Fitting a minibinder to a bacterial ABM domain

How does a small helical protein hold on to a surface where oily side chains lie beside charged ones? The site on this bacterial ABM domain-containing protein is mostly helix, with some strand and loop, and it mixes leucine, phenylalanine and alanine with arginines and acidic residues. A binder has to cover the nonpolar parts without leaving polar groups stranded away from water. All structures and outcomes here are computed: plausible predictions that no experiment has checked.

The target sequence: MILVTGSAIARQDSIDEVRRLSLEHVQRSRAEPGCISHAVHVDCENPLKFVFIEQWADRAALLAHFAVPASRGFARALQALVSEPTTLEVYDAARMTGL

The starting binder, 92 residues in four helices: SGEDQAEENYENLLVKQMRLMIEELAENVSKEDVKEMREAVKKLKERAEEAGLEEQIEALEKLEKIFEIIIEELETGDSSGFMEKIMEIFEQ

In silico complex, binder last:
């Protein structure tokens, strides 16, 4: 299972547009084969910070997601709306069981 | 300005992360595991076709080509132009 974390810090005047685009992106991504979950959150300590948390079945599903034109279009659109560099981190992860 | 920051935009991070994942597959994952991933891509494409997800089908077709290139490099040991070929397909 692949865990992905990402963040985008919106400019003050871009909050509504970042929210709209992020919701479209996560909702579209959930329909992709191999998407376990894809969600966006606002940081309670920074209302400009949008945090993405994603789970993908395997590397193939995540690589396909990166190649989707609409996913790349979302990434390009965010560039004009953020005040700091975005982040993207990828982990090979397993749910611990028996805890 | 932000010119140094423009090179680290979110799209460039996606491309960079994809490149790192491909390099990992070519260096640290067995040929057998890469072949299993190719079969997983084919199954994902079948599901995307059944659901009419045309952008996902397009992405998965690119990924099939990319995995064939990785498998050929692992079988032959010939890496000339390897990453350039993959990145051309990915960025189409």
């Amino acid at each position: 299972m692949i865990l992905v974390t990402g963040s985008a810090i919106a400019r003050q005047d871009s909050i509504d547009e970042v929210r709209r685009l992020s919701l479209e992106h996560v909702q579209r991504s959930r329909a992709e084969p191999g998407c376990i979950s894809h969600a966006v959150h606002v940081d309670c300590e920074n209302p400009l910070k949008f945090v993405f948390i994603e789970q993908w079945a395997d590397r193939a599903a995540l690589l396909a997601h990166f190649a989707v034109p609409a996913s790349r279009g979302f990434a390009r659109a965010l560039q004009a709306l953020v005040s700091e560099p975005t982040t993207l981190e990828v982990y090979d992860a397993a749910r611990m069981t028996g805890l | 300005s932000g010119e140094d920051q423009a090179e680290e935009n979110y799209e460039n991070l996606l491309v960079k992360q994809m490149r790192l994942m491909i390099e990992e597959l070519a260096e640290n994952v067995s040929k057998e595991d890469v072949k299993e991933m190719r079969e997983a891509v084919k199954k994902l494409k079948e599901r995307a076709e059944e659901a009419g997800l045309e952008e996902q089908i397009e992405a998965l077709e690119k990924l099939e080509k990319i995995f064939e290139i990785i498998i050929e490099e692992l079988e032959t040991g010939d890496s000339s132009g390897f990453m350039e070929k993959i990145m051309e397909i990915f960025e189409q």

Each candidate carries substitutions in the binder and is compared with the baseline, the best design up to that point.

The first candidate combines Y10Q and Q17D in helix 1. Binder Y10 has no steady partner, while Q17 rests against target F66, L88 and V90. Can this variant out-bind the baseline in the model? No, it falls far short. Q10 forms a backbone hydrogen bond to target Q79, and D17 keeps F66 and L88 but loses V90. Burying a carboxylate against hydrophobic residues is a likely cost, though the two substitutions cannot be separated.

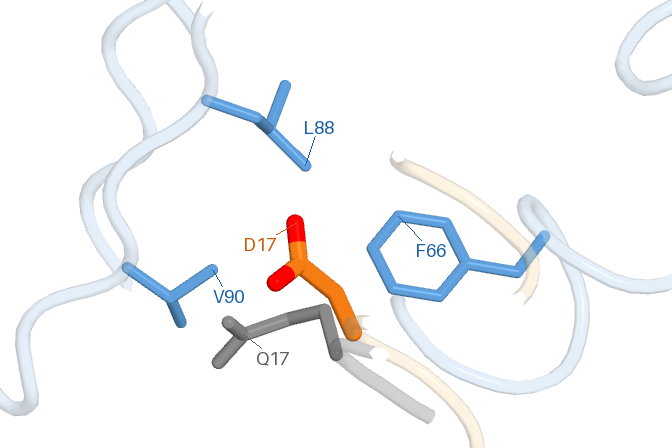
Q17D beside target F66, L88 and V90, with the old side chain gray, the new one orange and target residues blue. Only one of the repeated predictions is pictured each time, with dashes for its possible hydrogen bonds; the text goes by what most predictions agree on, which may be fewer bonds.

Binder Y10 is unengaged, L25 grazes target R59 and L63, E55 lies against target P69 and hydrogen-bonds to the A70 backbone, and binder L63 meets target L63 and A64. True or false: Y10H, L25I, E55L and L63K together are predicted to favor binding? False; they strongly disfavor it, and no reliable bound arrangement emerges. Leucine cannot make the glutamate's hydrogen bond, and lysine brings charge to a nonpolar contact. Either could contribute.

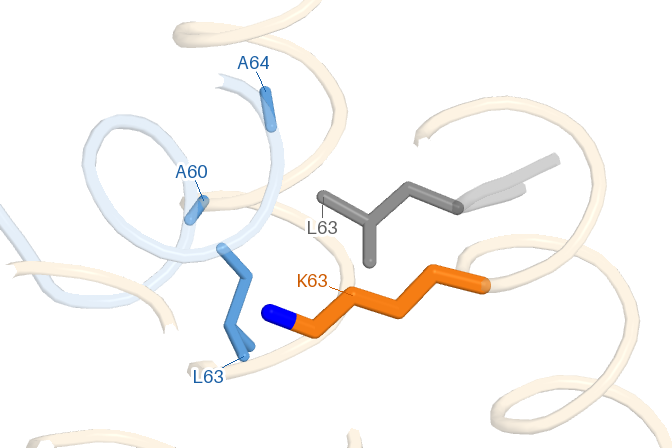
L63K, overlaid on the baseline's pose, with target A60, L63 and A64.

In helix 3, binder L60 touches target A64, and binder L63 touches target L63 and A64. Could you say whether the binder is predicted to attach better after L60A and L63I? Yes, it attaches better, and this becomes the baseline. A60 has no steady contact, but I63 extends its reach to target A67. Binder E11 also gains target A75, and V41 gains target A60. The smaller and reshaped side chains may together let the helices seat more closely.

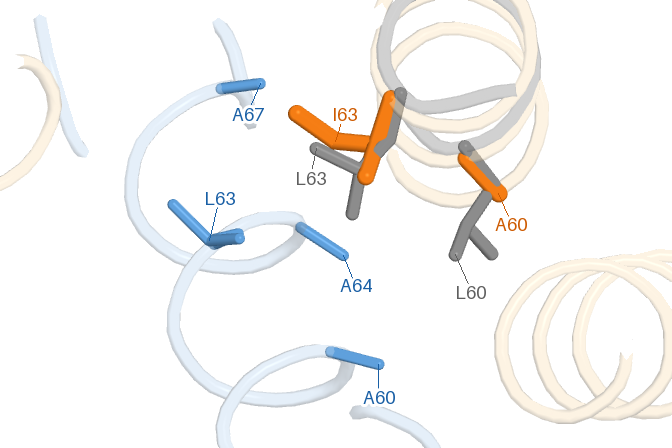
L63I and L60A with target A60, L63, A64 and A67.

Binder Q17 still sits on target F66, L88 and V90, and L25 only brushes target R59 and L63. Can the variant with Q17V and L25I be expected to out-bind the baseline? Yes, it can, and both are carried forward. V17 keeps F66 and L88, and I25 settles against R59. Binder I22 gains target L63 and F67 gains target A60, although Y10 loses contacts it had acquired with target F74, T86 and L88. Valine gives up V90 just as aspartate did, which suggests that nonpolar character matters more here than reach.

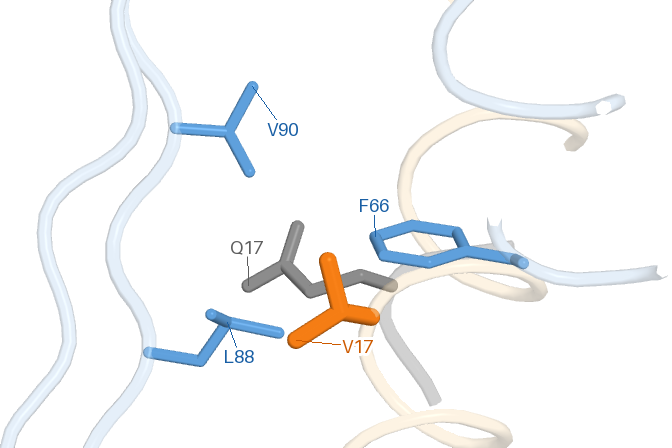
Q17V with target F66, L88 and V90.

Binder Y10 now touches target T86, E11 forms salt bridges with target R72 and R76, L53 skims target A31 and P33, and E55 holds target P69 and A70. True or false: Y10M, E11F, L53F and E55F would favor binding in the model? False; they would disfavor it greatly, leaving no dependable pose. Phenylalanine can replace neither the salt bridges nor the backbone hydrogen bond, a plausible explanation, though all four changes remain suspects.

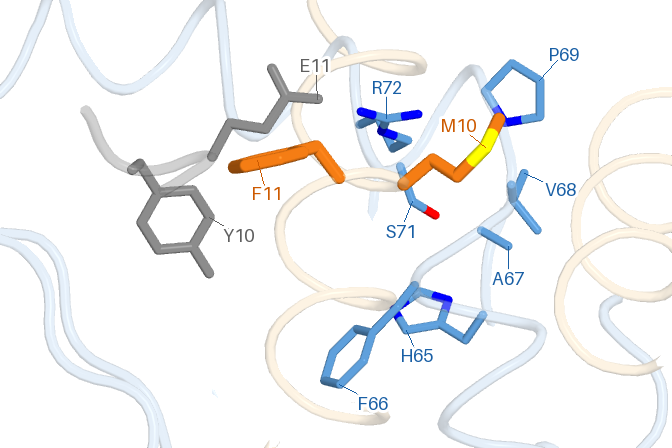
Y10M and E11F, overlaid on the baseline's pose, with target H65, F66, A67, V68, P69, S71 and R72.

In helix 2, binder A40 lies just within reach of target D58, and L44 covers target P33, A60 and A61. Is the binder predicted to attach better after A40V and L44K? No, it attaches less well. V40 adds little, while K44 keeps P33 and A61 and forms a salt bridge with D58. Binder Y10 and E11 gain contacts, but V41, Q56 and I63 lose target A60, V68 and A67, respectively. The new ion pair apparently does not repay the looser packing.

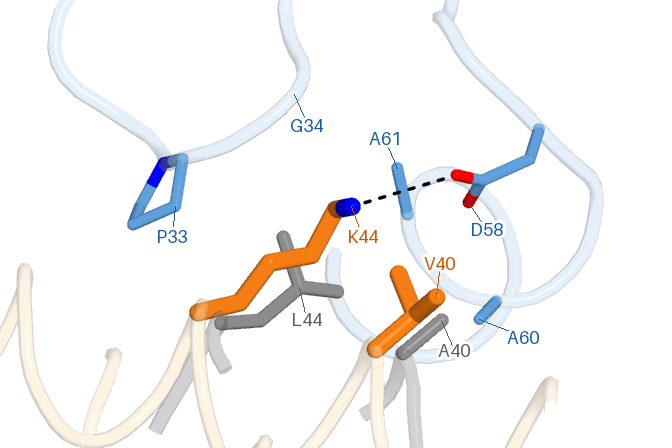
L44K and A40V with target P33, G34, D58, A60 and A61.

Another candidate pairs Y10V with E55R. Binder Y10 rests on target T86, and E55 on P69, with its hydrogen bond to A70. Can this variant out-bind the baseline, as computed? No, it falls well short. The binder adopts a different pose, in which neither new residue has a steady contact. A carboxylate can accept a hydrogen bond from a backbone NH and arginine cannot, so an anchor may be lost, though removing the tyrosine could also matter.

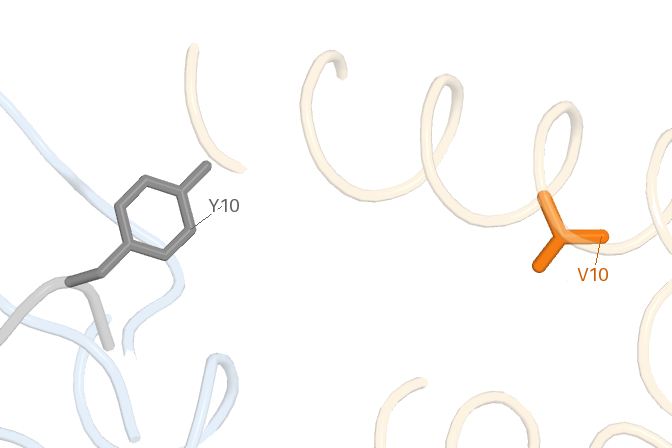
Y10V, with the baseline overlaid on the candidate's pose and no target residue near enough to draw.

Binder R47 leans on target P33, and E55 engages target P69 and A70. True or false: R47I with E55L is predicted to favor binding? False; the pair disfavors it heavily, and the model finds no convincing placement. Y10 is untouched this time, which strengthens the inference that E55 matters, although R47I may share the responsibility.

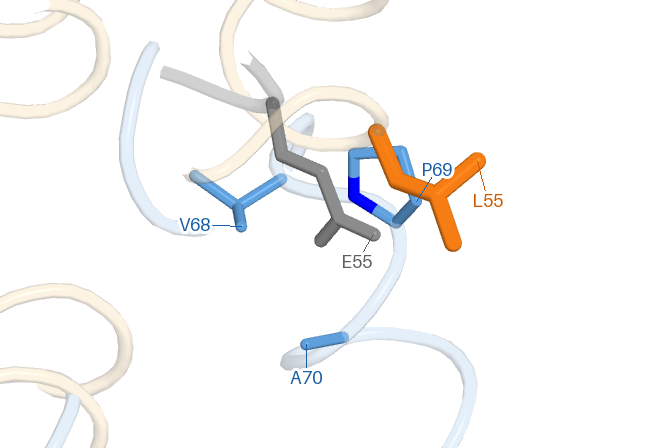
E55L, overlaid on the baseline's pose, with target V68, P69 and A70.

In helix 3, binder Q56 contacts target E32 and V68, and A59 fits against target A67 and V68. Could you tell whether the modelled binder attaches better after Q56F and A59Q? No, it attaches far less well, with no trustworthy pose. Both substitutions add bulk where the helix runs close to the target, so crowding is a reasonable guess.

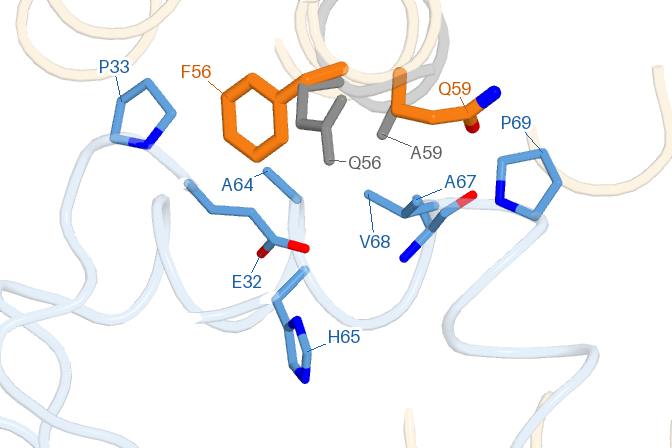
Q56F and A59Q with target E32, P33, A64, H65, A67, V68 and P69.

Binder E11 pairs with target R72 and R76, while Q56 meets target E32 and V68. Can the variant with E11I and Q56H out-bind the baseline in the prediction? No, it trails by a wide margin, and its position on the target is uncertain. Isoleucine removes the charge that complements the arginines, and histidine again puts a ring at position 56. Either change could be responsible.

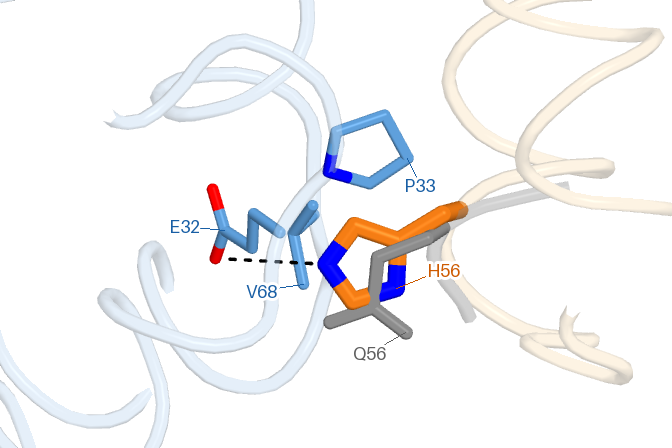
Q56H with target E32, P33 and V68.

Binder L13 lies along target T86, T87 and L88, and L53, in a loop, hardly reaches target A31 and P33. True or false: L13F and L53M would be expected to favor binding? False; binding would be about the same, so the baseline stays. F13 only grazes T86, whereas M53 makes fuller contact with A31 and P33, and binder A6 gains a backbone hydrogen bond to target Q79. The gains and losses may simply cancel.

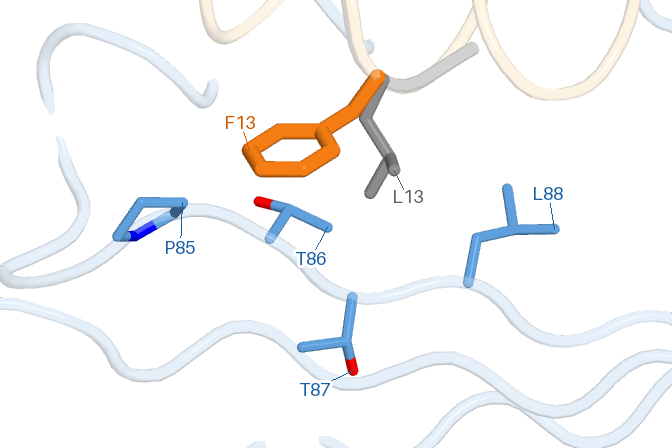
L13F with target P85, T86, T87 and L88.

Binder L44 covers target P33, A60 and A61, Q56 meets E32 and V68, and A59 meets A67 and V68. In helix 4, binder F90 touches target F66, A67 and R72, with a backbone hydrogen bond to R72. Is the binder predicted to attach better after L44I, Q56V, A59G and F90L? Yes, it attaches better, and all four enter the baseline. I44 keeps P33 and A61, V56 keeps E32, G59 makes only glancing contact, and L90 retains just the hydrogen bond. Elsewhere, binder M18 gains target L63 and A67 and E58 gains target P69, while I22 loses target L63. Trimming side chains may allow a closer approach, consistent with the poor showing of bulk at 56 and 59, but no single substitution can claim the credit.

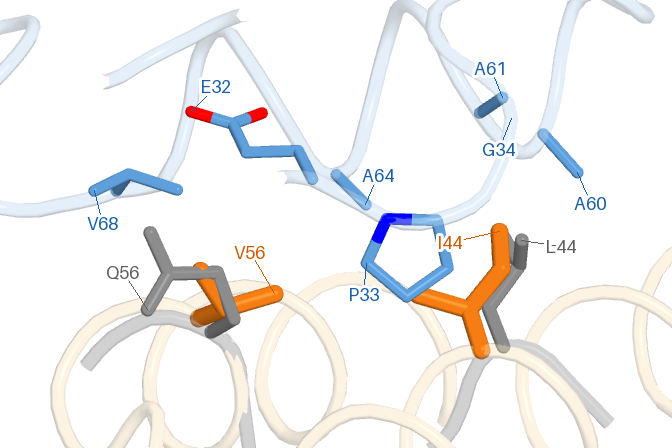
L44I and Q56V with target E32, P33, G34, A60, A61, A64 and V68.

Neither binder E3, near the N-terminus, nor F82, in helix 4, has a steady contact with the target. Can the variant with E3N and F82L out-bind the baseline in the model? No, it roughly ties, and the baseline is kept. The new residues are equally unengaged, which probably explains why so little changes.

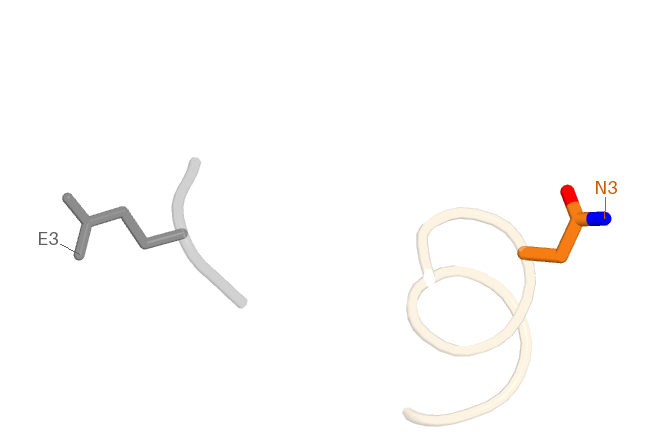
E3N, with the baseline overlaid on the candidate's pose and no target residue within drawing range.

Binder E8 has no steady partner, A48 brushes target P33, L53 brushes A31 and P33, and E55 touches P69 and hydrogen-bonds to A70. True or false: E8R, A48S, L53Y and E55R are predicted to favor binding? False; they disfavor it sharply. The binder takes another pose, with none of the new residues steadily on the target. The earlier candidate containing E55R also changed pose, making that substitution the leading suspect.

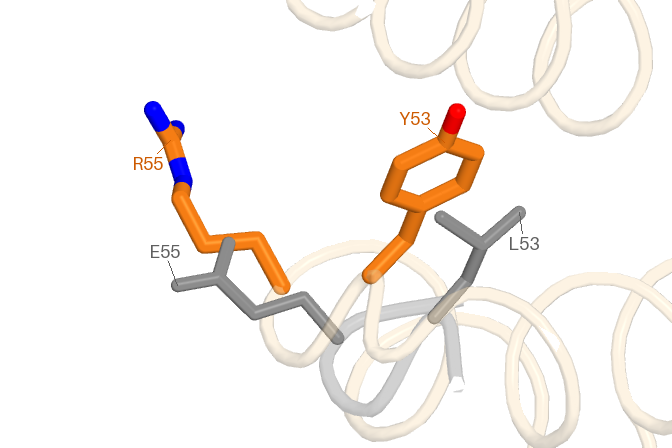
E55R and L53Y, with the baseline overlaid on the candidate's pose and no target residue close enough to show.

Binder N9 touches target Q79, and I25 now only skims target R59 and L63. Could you say whether the binder is expected to attach better after N9L and I25E? No, it attaches much less well. The pose shifts, neither new residue holds a contact, and binder L14, V17 and M18 lose target A75, L88 and A67, respectively. The modest original contacts do not explain so large an effect; a charge at 25 might disturb the binder's own packing.

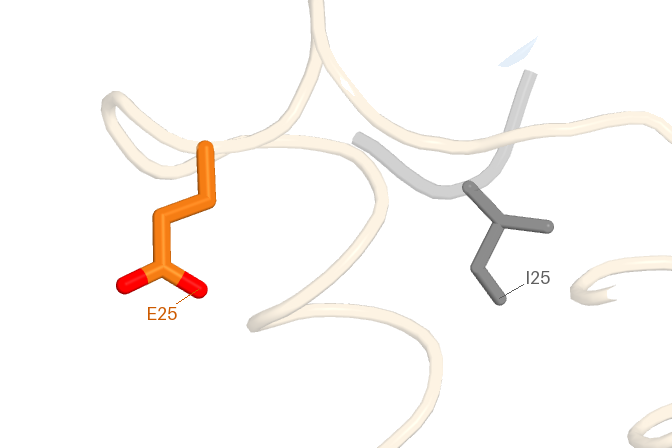
I25E, with the baseline overlaid on the candidate's pose and no target residue near enough to appear.

Binder N9 meets target Q79, Y10 lies against A75, L78 and T86, M37 against R59, and I63 against target L63, A64 and A67. Can the variant with N9S, Y10Q, M37K and I63R out-bind the baseline, as modelled? No, it falls far short, without a credible pose. K37 would put a positive charge beside target R59, and R63 would put one into a nonpolar patch, as L63K did. Both are plausible costs, as is losing the tyrosine ring.

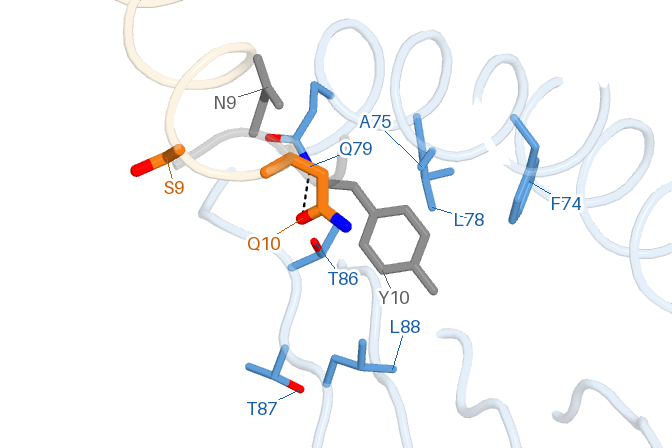
Y10Q and N9S with target F74, A75, L78, Q79, T86, T87 and L88.

The best design overall carries Q17V, L25I, L44I, Q56V, A59G, L60A, L63I and F90L. It is predicted to bind far better than the start, with a confidently modelled interface.

Its sequence: SGEDQAEENYENLLVKVMRLMIEEIAENVSKEDVKEMREAVKKIKERAEEAGLEEVIEGAEKIEKIFEIIIEELETGDSSGFMEKIMEILEQ

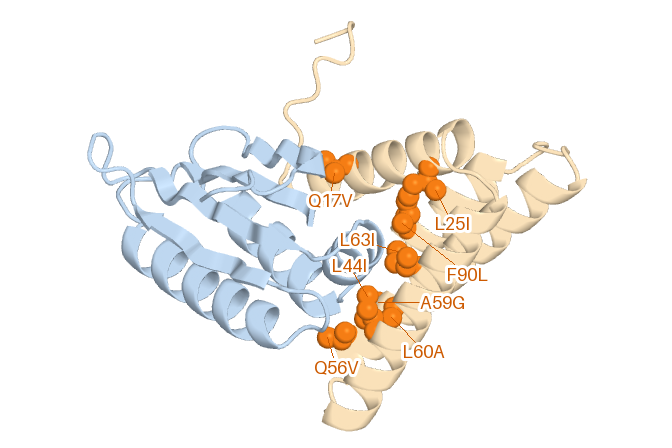
The final complex, with the target pale blue, the binder pale orange and side chains that differ from the start as orange spheres.

The predictions favor a compact nonpolar center. Binder L13, L14, V17, M18 and M21 cover the surface around target L63, F66 and L88, with I63 and F67 joining from helix 3. In helix 2, M37 rests on target R59, V41 on A60, and I44 and R47 on P33. Modest hydrophobic side chains suit binder positions 17, 44 and 63, and small ones suit 56, 59 and 60.

Around that center, the predictions favor acidic residues with definite partners: binder E11 with target R72 and R76, E24 with target R59, and E55 with the target A70 backbone. Y10 also looks worth keeping, since every candidate that replaces it fares far worse. They discourage charges at 17, 25, 44 and 63, bulk at 56 and 59, and giving up E11 or E55. Because substitutions always come in groups, each of these preferences is an inference from combined changes.